# Fitting a helical minibinder to the Rex repressor

A surface that mixes leucines and aromatic rings with arginines and asparagines poses a chemical problem: a partner has to cover the greasy parts without depriving polar groups of their hydrogen bonds. The site used here, on the redox-sensing transcriptional repressor Rex, was such a surface.

Target sequence: MQKKIPEETIVRLSYYLRALIHFKDKEIQVISSRRLADFLNINHHQLRKDLSYFGHFGQKGVGYSCVKLIESIREILGLNQAWHACVVGFGNLGRALSLYRGFKDQGILITTAFDIKEKKIKEYSHCVVYPLDSMRKVIAAERIRIGIVAVPRDAALDAARRLYACSIRAIFNLAPVKLDLPKDAIVKDVDLSCQLISLTYHLKILEVKQH

Starting binder, 72 residues: SEEEKAILEASDEIDEIFFEAADIISEEGDTEKALKLLEDKIEEAKNDGSLSGAVRDLKLLFFSQMYKFFSR

In silico complex, binder last:
Amino acid sequence: MQKKIPEETIVRLSYYLRALIHFKDKEIQVISSRRLADFLNINHHQLRKDLSYFGHFGQKGVGYSCVKLIESIREILGLNQAWHACVVGFGNLGRALSLYRGFKDQGILITTAFDIKEKKIKEYSHCVVYPLDSMRKVIAAERIRIGIVAVPRDAALDAARRLYACSIRAIFNLAPVKLDLPKDAIVKDVDLSCQLISLTYHLKILEVKQH
Amino acid sequence: SEEEKAILEASDEIDEIFFEAADIISEEGDTEKALKLLEDKIEEAKNDGSLSGAVRDLKLLFFSQMYKFFSR
């Protein structure tokens, strides 16, 4: 029987990993669950519950070996192998994500993109941009497993369906629209609107205080 | 290119700000100060006319996700 791991637990594991690498780089070999949780502003009990899905990695009152916990979390997240991703849409966000070092540092490699605009279809220092018509051939040749949708709202579903037709089942969606794909596709959405709207509220408050 | 250098610099800043926010919370015990740092970075990225669209979008994406993470 496979236990269903909560999605929020999986997301928090990625933050635990970043924190543990940070502590390891500071020569800290053993870290308590409380110290790790405090660093991330996460409830201590939540952290212990998250780790319990994968067994206990430390002892009460002693803590966790940073190296052993890093190794375990990397294995759980599938980060002991490189994953090739492509970007559909080589606009502002697509270009920026293809250069973002945080993905490469975790073994997620973005060296391939697709666009419809001729001026964007070329070889860059860090990646190659191909026409959409070549998606199937390039995705197969480069062994791409992750698709990133970075096209405008009105093109997002078509981009996602093209990726799916190319056998991509892991999709990271940056477009502000819900993607309706078959159930075997795993789609992770990014929603920036709530955070941006909270900023406009705060700006309005500041303007009132300034008269 | 100049834009590529700016994107790489933004990538480095994003990582640095994450750990700065975490340090403020864990070492100073001041979650509100850490969230204010992130709010200021978001506002800076939104209003800095010298940023390319690529750099602006990258910063808004990651700093907003950090704000969401630390505010939970």

Every structure and binding outcome described here was predicted computationally, and none was measured.

The binder's first and third helices supplied most of the starting interface. Helix 1 ran from target R95 and L99, past Y100 and R101, to R18, H22 and F39. Helix 3 ran from target N92, across V190 and L192, to Y15 and L40. Each variant was made from and compared with the template, meaning the best design so far, which at first was the starting binder.

## Helix 3 and the middle of helix 1

A54P with L60I was evaluated for its effect on binding, and the prediction was unfavorable. Both positions lay in binder helix 3. Proline rested against target N92 as alanine had, while isoleucine gave up a faint contact with target L192. These small differences did not explain the result, and the template was kept.

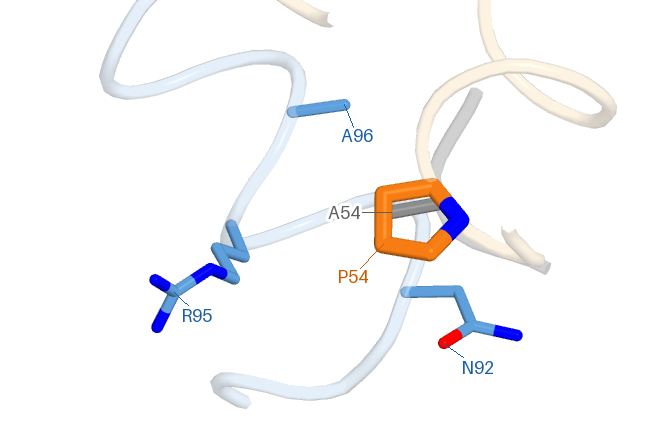
A54P is shown near target N92, R95 and A96, with the old side chain in gray, the new one in orange and target residues in blue. Each close-up shows one of several predicted models, with close polar atoms joined by dashes; only those that persist from model to model count as bonds in the text.

With L8N and L61F, the binder was predicted to hold the target less firmly. In helix 1, N8 stayed against target R101 and added a hydrogen bond to it. In helix 3, F61 kept leucine's contacts with target V190 and L192 and also reached L93 and L174. Further contacts appeared elsewhere, but binder S11 lost its hydrogen bond to the target R101 backbone. The pair may have shifted the binder's seating, a reminder that more contact need not mean a better fit. Neither mutation was retained.

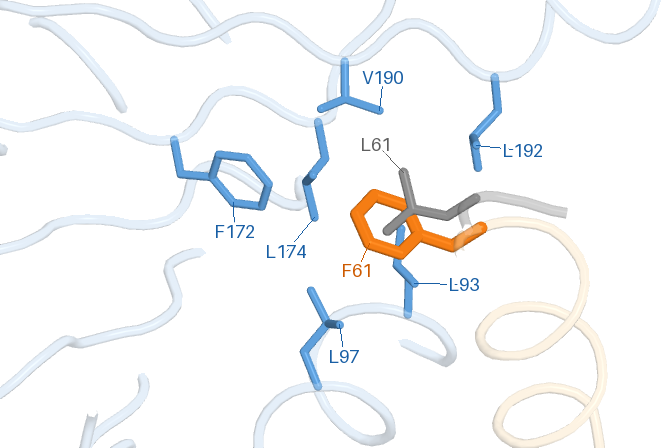
L61F is shown among target L93, L97, F172, L174, V190 and L192.

I14E with F19M appeared, in the model, to impair binding severely. Binder I14 had lain against target Y100, whereas glutamate formed a salt bridge with target R18 instead. Farther along helix 1, M19 still met target H22 and F39, as well as R18. Binder L58 also left target Y100, binder F70 left target L40, and the S11 hydrogen bond disappeared. A new charge pair was plausibly poor compensation for uncovering the tyrosine ring, although methionine could have contributed. The variant was discarded.

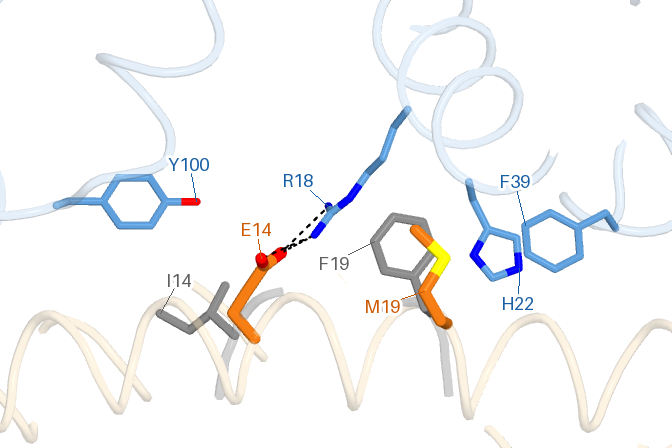
F19M and I14E are shown with target R18, H22, F39 and Y100.

Carrying E3Q and L58I, the binder was expected to bind worse than the template, which remained in place. At the start of helix 1, glutamine reduced a salt bridge with target R95 to a hydrogen bond. In helix 3, I58 retained target A96 and Y100 and added L97. Even with a new hydrogen bond from binder D15 to target Y100, the lost charge attraction or isoleucine's poorer suitability for a helix may have outweighed the gains.

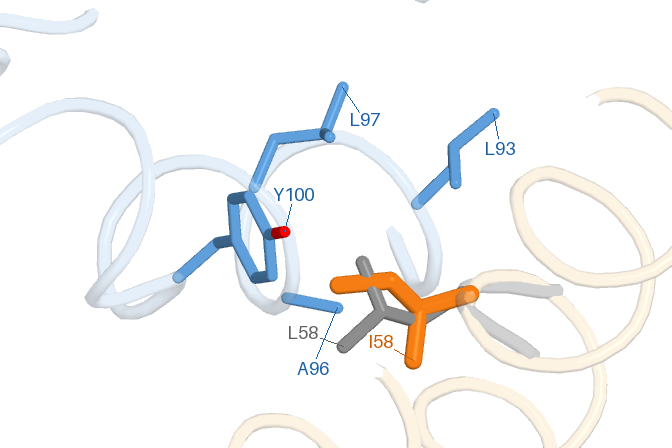
L58I is shown beside target L93, A96, L97 and Y100.

## The flank along helix 2

On the next prediction, T31Q with E39N would make binding little different. Binder position 31 only grazed target N41 with either side chain, and shortening E39 to asparagine loosened its contact with target L199. These peripheral positions seemed tolerant of swaps between polar residues, but with no gain the template stood.

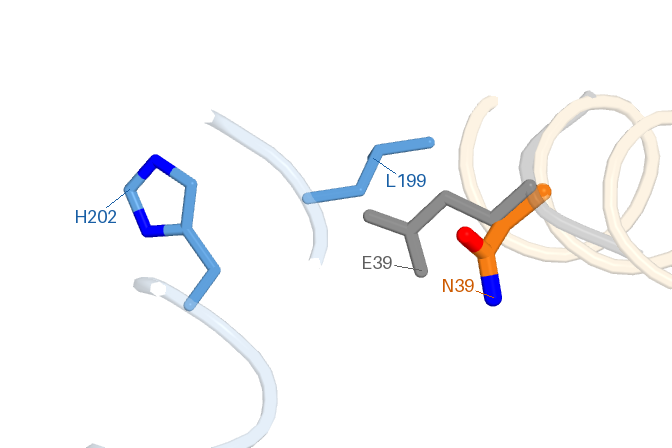
E39N is shown next to target L199 and H202.

## The two ends of the interface and the region around target Y100

The sequence containing A54K and F70H was computed to bind far more loosely and was dropped. In the template, these residues at opposite ends of helix 3 had touched target N92 and L40 respectively, with the F70 backbone also hydrogen-bonded to target N41. The variant could not be placed reliably, so its contacts were unknown. A long, charged lysine might have crowded one end, or histidine might have been too polar for the leucine at the other.

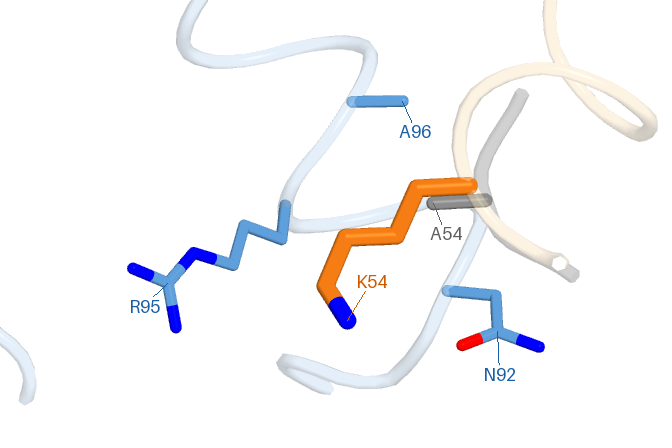
A54K is shown with target N92, R95 and A96.

E3Y with A22L was assessed next, and the computed call was strongly unfavorable. Binder E3 had paired with target R95, and the small A22 had sat against target F39. No trustworthy arrangement emerged for the variant. Loss of the salt bridge and excess bulk against the phenylalanine were both reasonable suspects, and neither helix 1 mutation was kept.

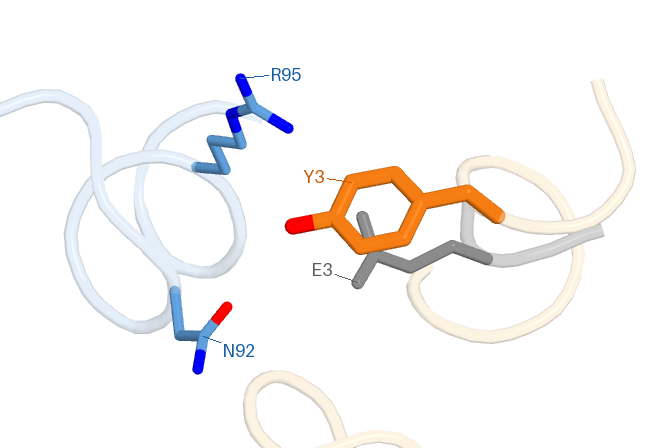
E3Y is shown near target N92 and R95.

With E4Q and I7K, the modelled binder held the target much less firmly, leaving the template unchanged. Both original helix 1 residues had leaned on target L99, and I7 had also covered target A96. The new complex was too uncertain to read. Burying lysine's charge against nonpolar side chains would ordinarily be costly, though that effect could not be separated from E4Q.

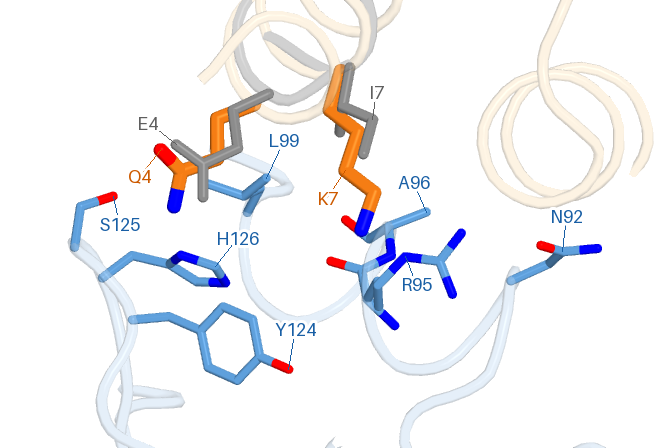
E4Q and I7K, overlaid on the earlier design's pose, are shown with target N92, R95, A96, L99, Y124, S125 and H126.

S11P with I25V appeared to weaken predicted binding greatly and was rejected. Binder S11 had touched target Y100 and hydrogen-bonded to the R101 backbone, while binder I25 had met target N41. The variant had no dependable placement. Proline lacks serine's hydroxyl and tends to disrupt the interior of a helix, which offered a likely explanation, although the shorter valine could also have mattered.

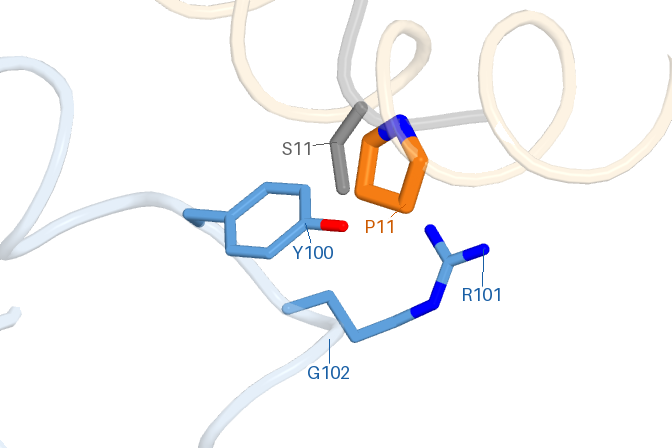
S11P is shown beside target Y100, R101 and G102.

## Around target N92, L93 and F39

Carrying I42E and D57W, the binder was predicted to bind far worse than the template. Binder I42, in helix 2, had made no consistent target contact, and D57, in helix 3, had rested on target L93. The prediction left the variant's position unresolved. Glutamate might have disturbed the binder's own hydrophobic packing, or tryptophan might have been too large for its site. Both were set aside.

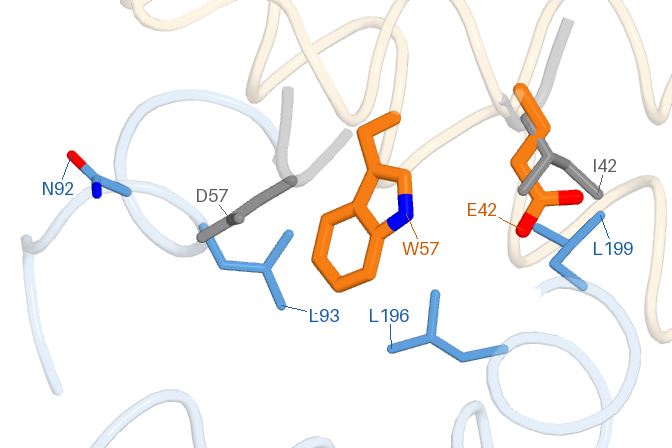
D57W and I42E, overlaid on the earlier design's pose, are shown with target N92, L93, L196 and L199.

According to the model, D57N with F62L would make binding weaker, so this helix 3 pair was not adopted. N57 only brushed target N92 and L93, and L62 kept target Y100 but no longer reached L97. Both positions thus engaged the target less closely, but the cost could not be assigned to either alone.

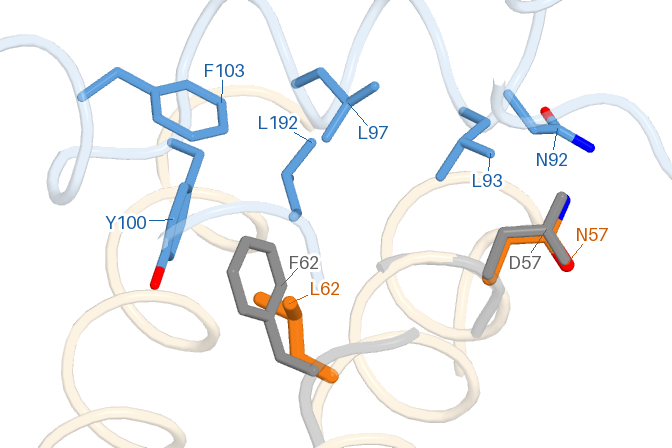
F62L and D57N are shown among target N92, L93, L97, Y100, F103 and L192.

The sequence containing A22G and D57E was predicted to bind more tightly and became the template. Glutamate kept aspartate's charge with one more carbon of reach, and exchanged contact with target L93 for packing and a hydrogen bond with N92. In helix 1, G22 largely withdrew from target F39. Nearby, binder D23 gained a hydrogen bond to target H22, and binder D23 and E27 both formed salt bridges with target K26. These polar links plausibly outweighed the contacts lost between binder F19 and target F39 and between binder L58 and target Y100, though neither mutation was tested alone.

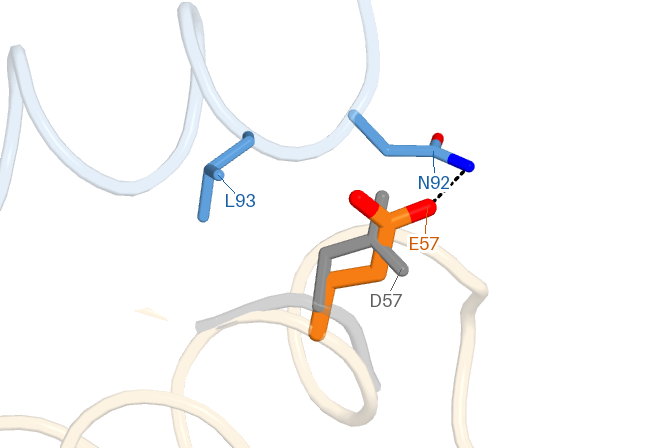
D57E is shown with target N92 and L93.

S26G with T31V was evaluated on that new template, and the predicted effect was favorable. Binder S26, late in helix 1, had pressed against target D38 and F39, which glycine only skimmed. In helix 2, replacing threonine's hydroxyl with a methyl group let V31 settle against target N41. Removing one side chain may have let the other approach more closely. Both mutations joined A22G and D57E in the template.

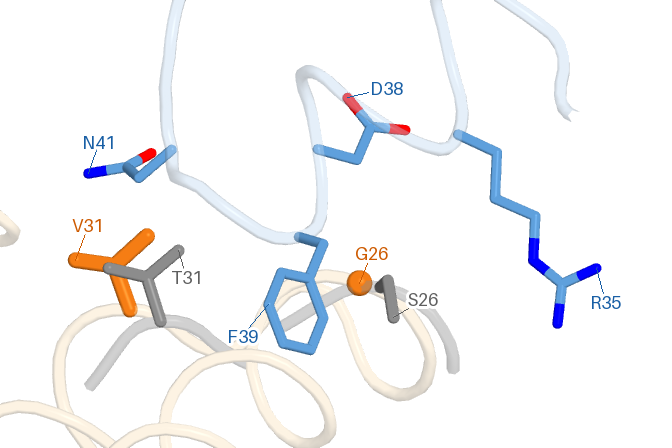
S26G and T31V are shown near target R35, D38, F39 and N41.

## Helix 3 and its neighbors

With D15N and A54P, the binder was expected to hold the target less firmly, and the template was retained. Binder D15, in helix 1, had formed a salt bridge with target R18 despite lying near the like-charged target D105. Neutral asparagine scarcely reached the arginine. P54 stayed on target N92, while binder Y67 lost a contact with target L199 present in the template. The salt bridge may have been worth more than any relief from repulsion.

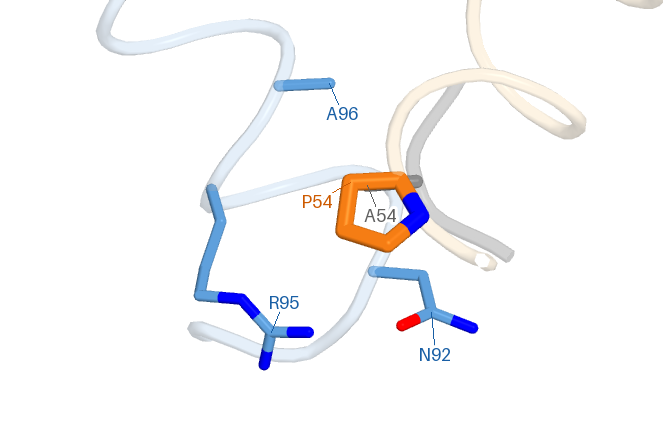
A54P is shown beside target N92, R95 and A96.

K46M with A54P appeared to have essentially no effect on predicted binding and was not carried forward. In helix 2, methionine turned a glancing contact with target L196 into closer packing. P54 again met target N92, and binder Y67 again left target L199. Because the preceding variant shared those two features, the comparison pointed toward D15N as its liability, unless M46 was offsetting a cost of proline here.

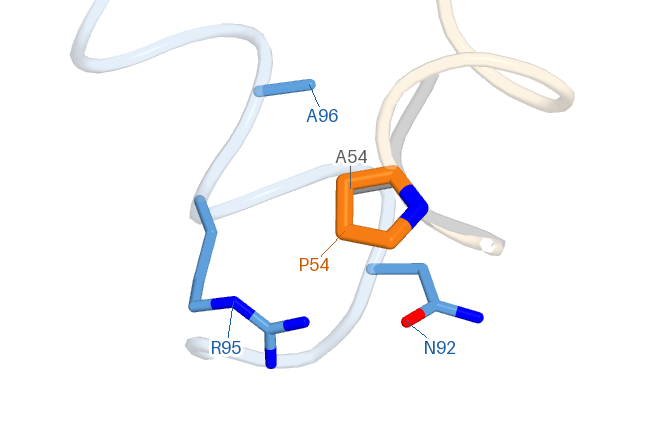
A54P is shown with target residues N92, R95 and A96.

Carrying L60I and F62M, the binder was modelled to bind much like the template, which was kept. I60 lost its marginal contact with target L192, and M62 retained target Y100 but not L97. The backbone of binder A54 gained a hydrogen bond to target N92, while binder Y67 parted from target L199. In this setting, neither a ring at position 62 nor its reach to target L97 seemed essential.

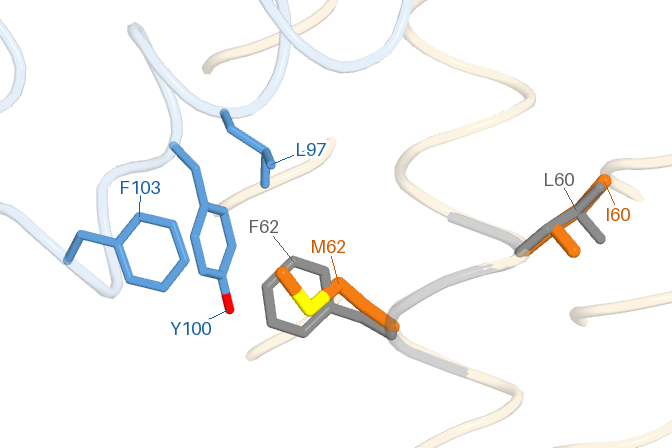
F62M and L60I are shown near target L97, Y100 and F103.

## The whole interface

The best design overall carried A22G, S26G, T31V and D57E. It was predicted to bind better than the starting binder, and its interface was modelled with confidence.

Final binder: SEEEKAILEASDEIDEIFFEAGDIIGEEGDVEKALKLLEDKIEEAKNDGSLSGAVRELKLLFFSQMYKFFSR

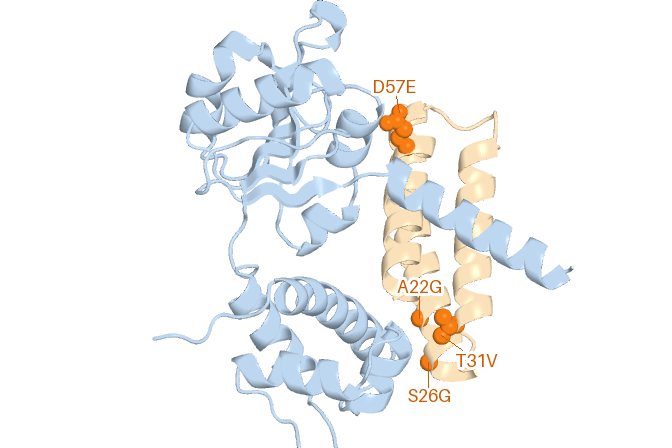
The whole final complex is shown with the target in pale blue, the binder in pale orange and the side chains that differ from the start as orange spheres.

The predictions favored a binder with a nonpolar center. Binder I7 and L58 covered target A96, I14 and F62 met target Y100, and L61 lay on target V190 and L192. Methionine was also tolerated at position 62. The aromatic binder residues F18, F69 and F70 covered the patch around target Y15 and L40, although F18 and F69 were never varied.

Around that center, the favored design offered acids to the target's basic residues: binder E3 to target R95, D12 to R101, D15 to R18, and D23 and E27 to K26. It kept a small hydrogen-bonding serine at binder position 11 and used glutamate at 57 to reach target N92. It also placed glycines at 22 and 26, opposite target F39, and valine at 31, against target N41.

Because the mutations came in pairs, the warnings remained inferences. The predictions argued against charges at binder positions 7, 14 and 42, removal of the acids at 3, 15 and 57, proline at 11, and large side chains at 22, 57 and 61, as well as against combining lysine at 54 with histidine at 70. Overall, they favored keeping the target's nonpolar patches covered, leaving room near target F39, and giving the surrounding polar groups partners within easy reach.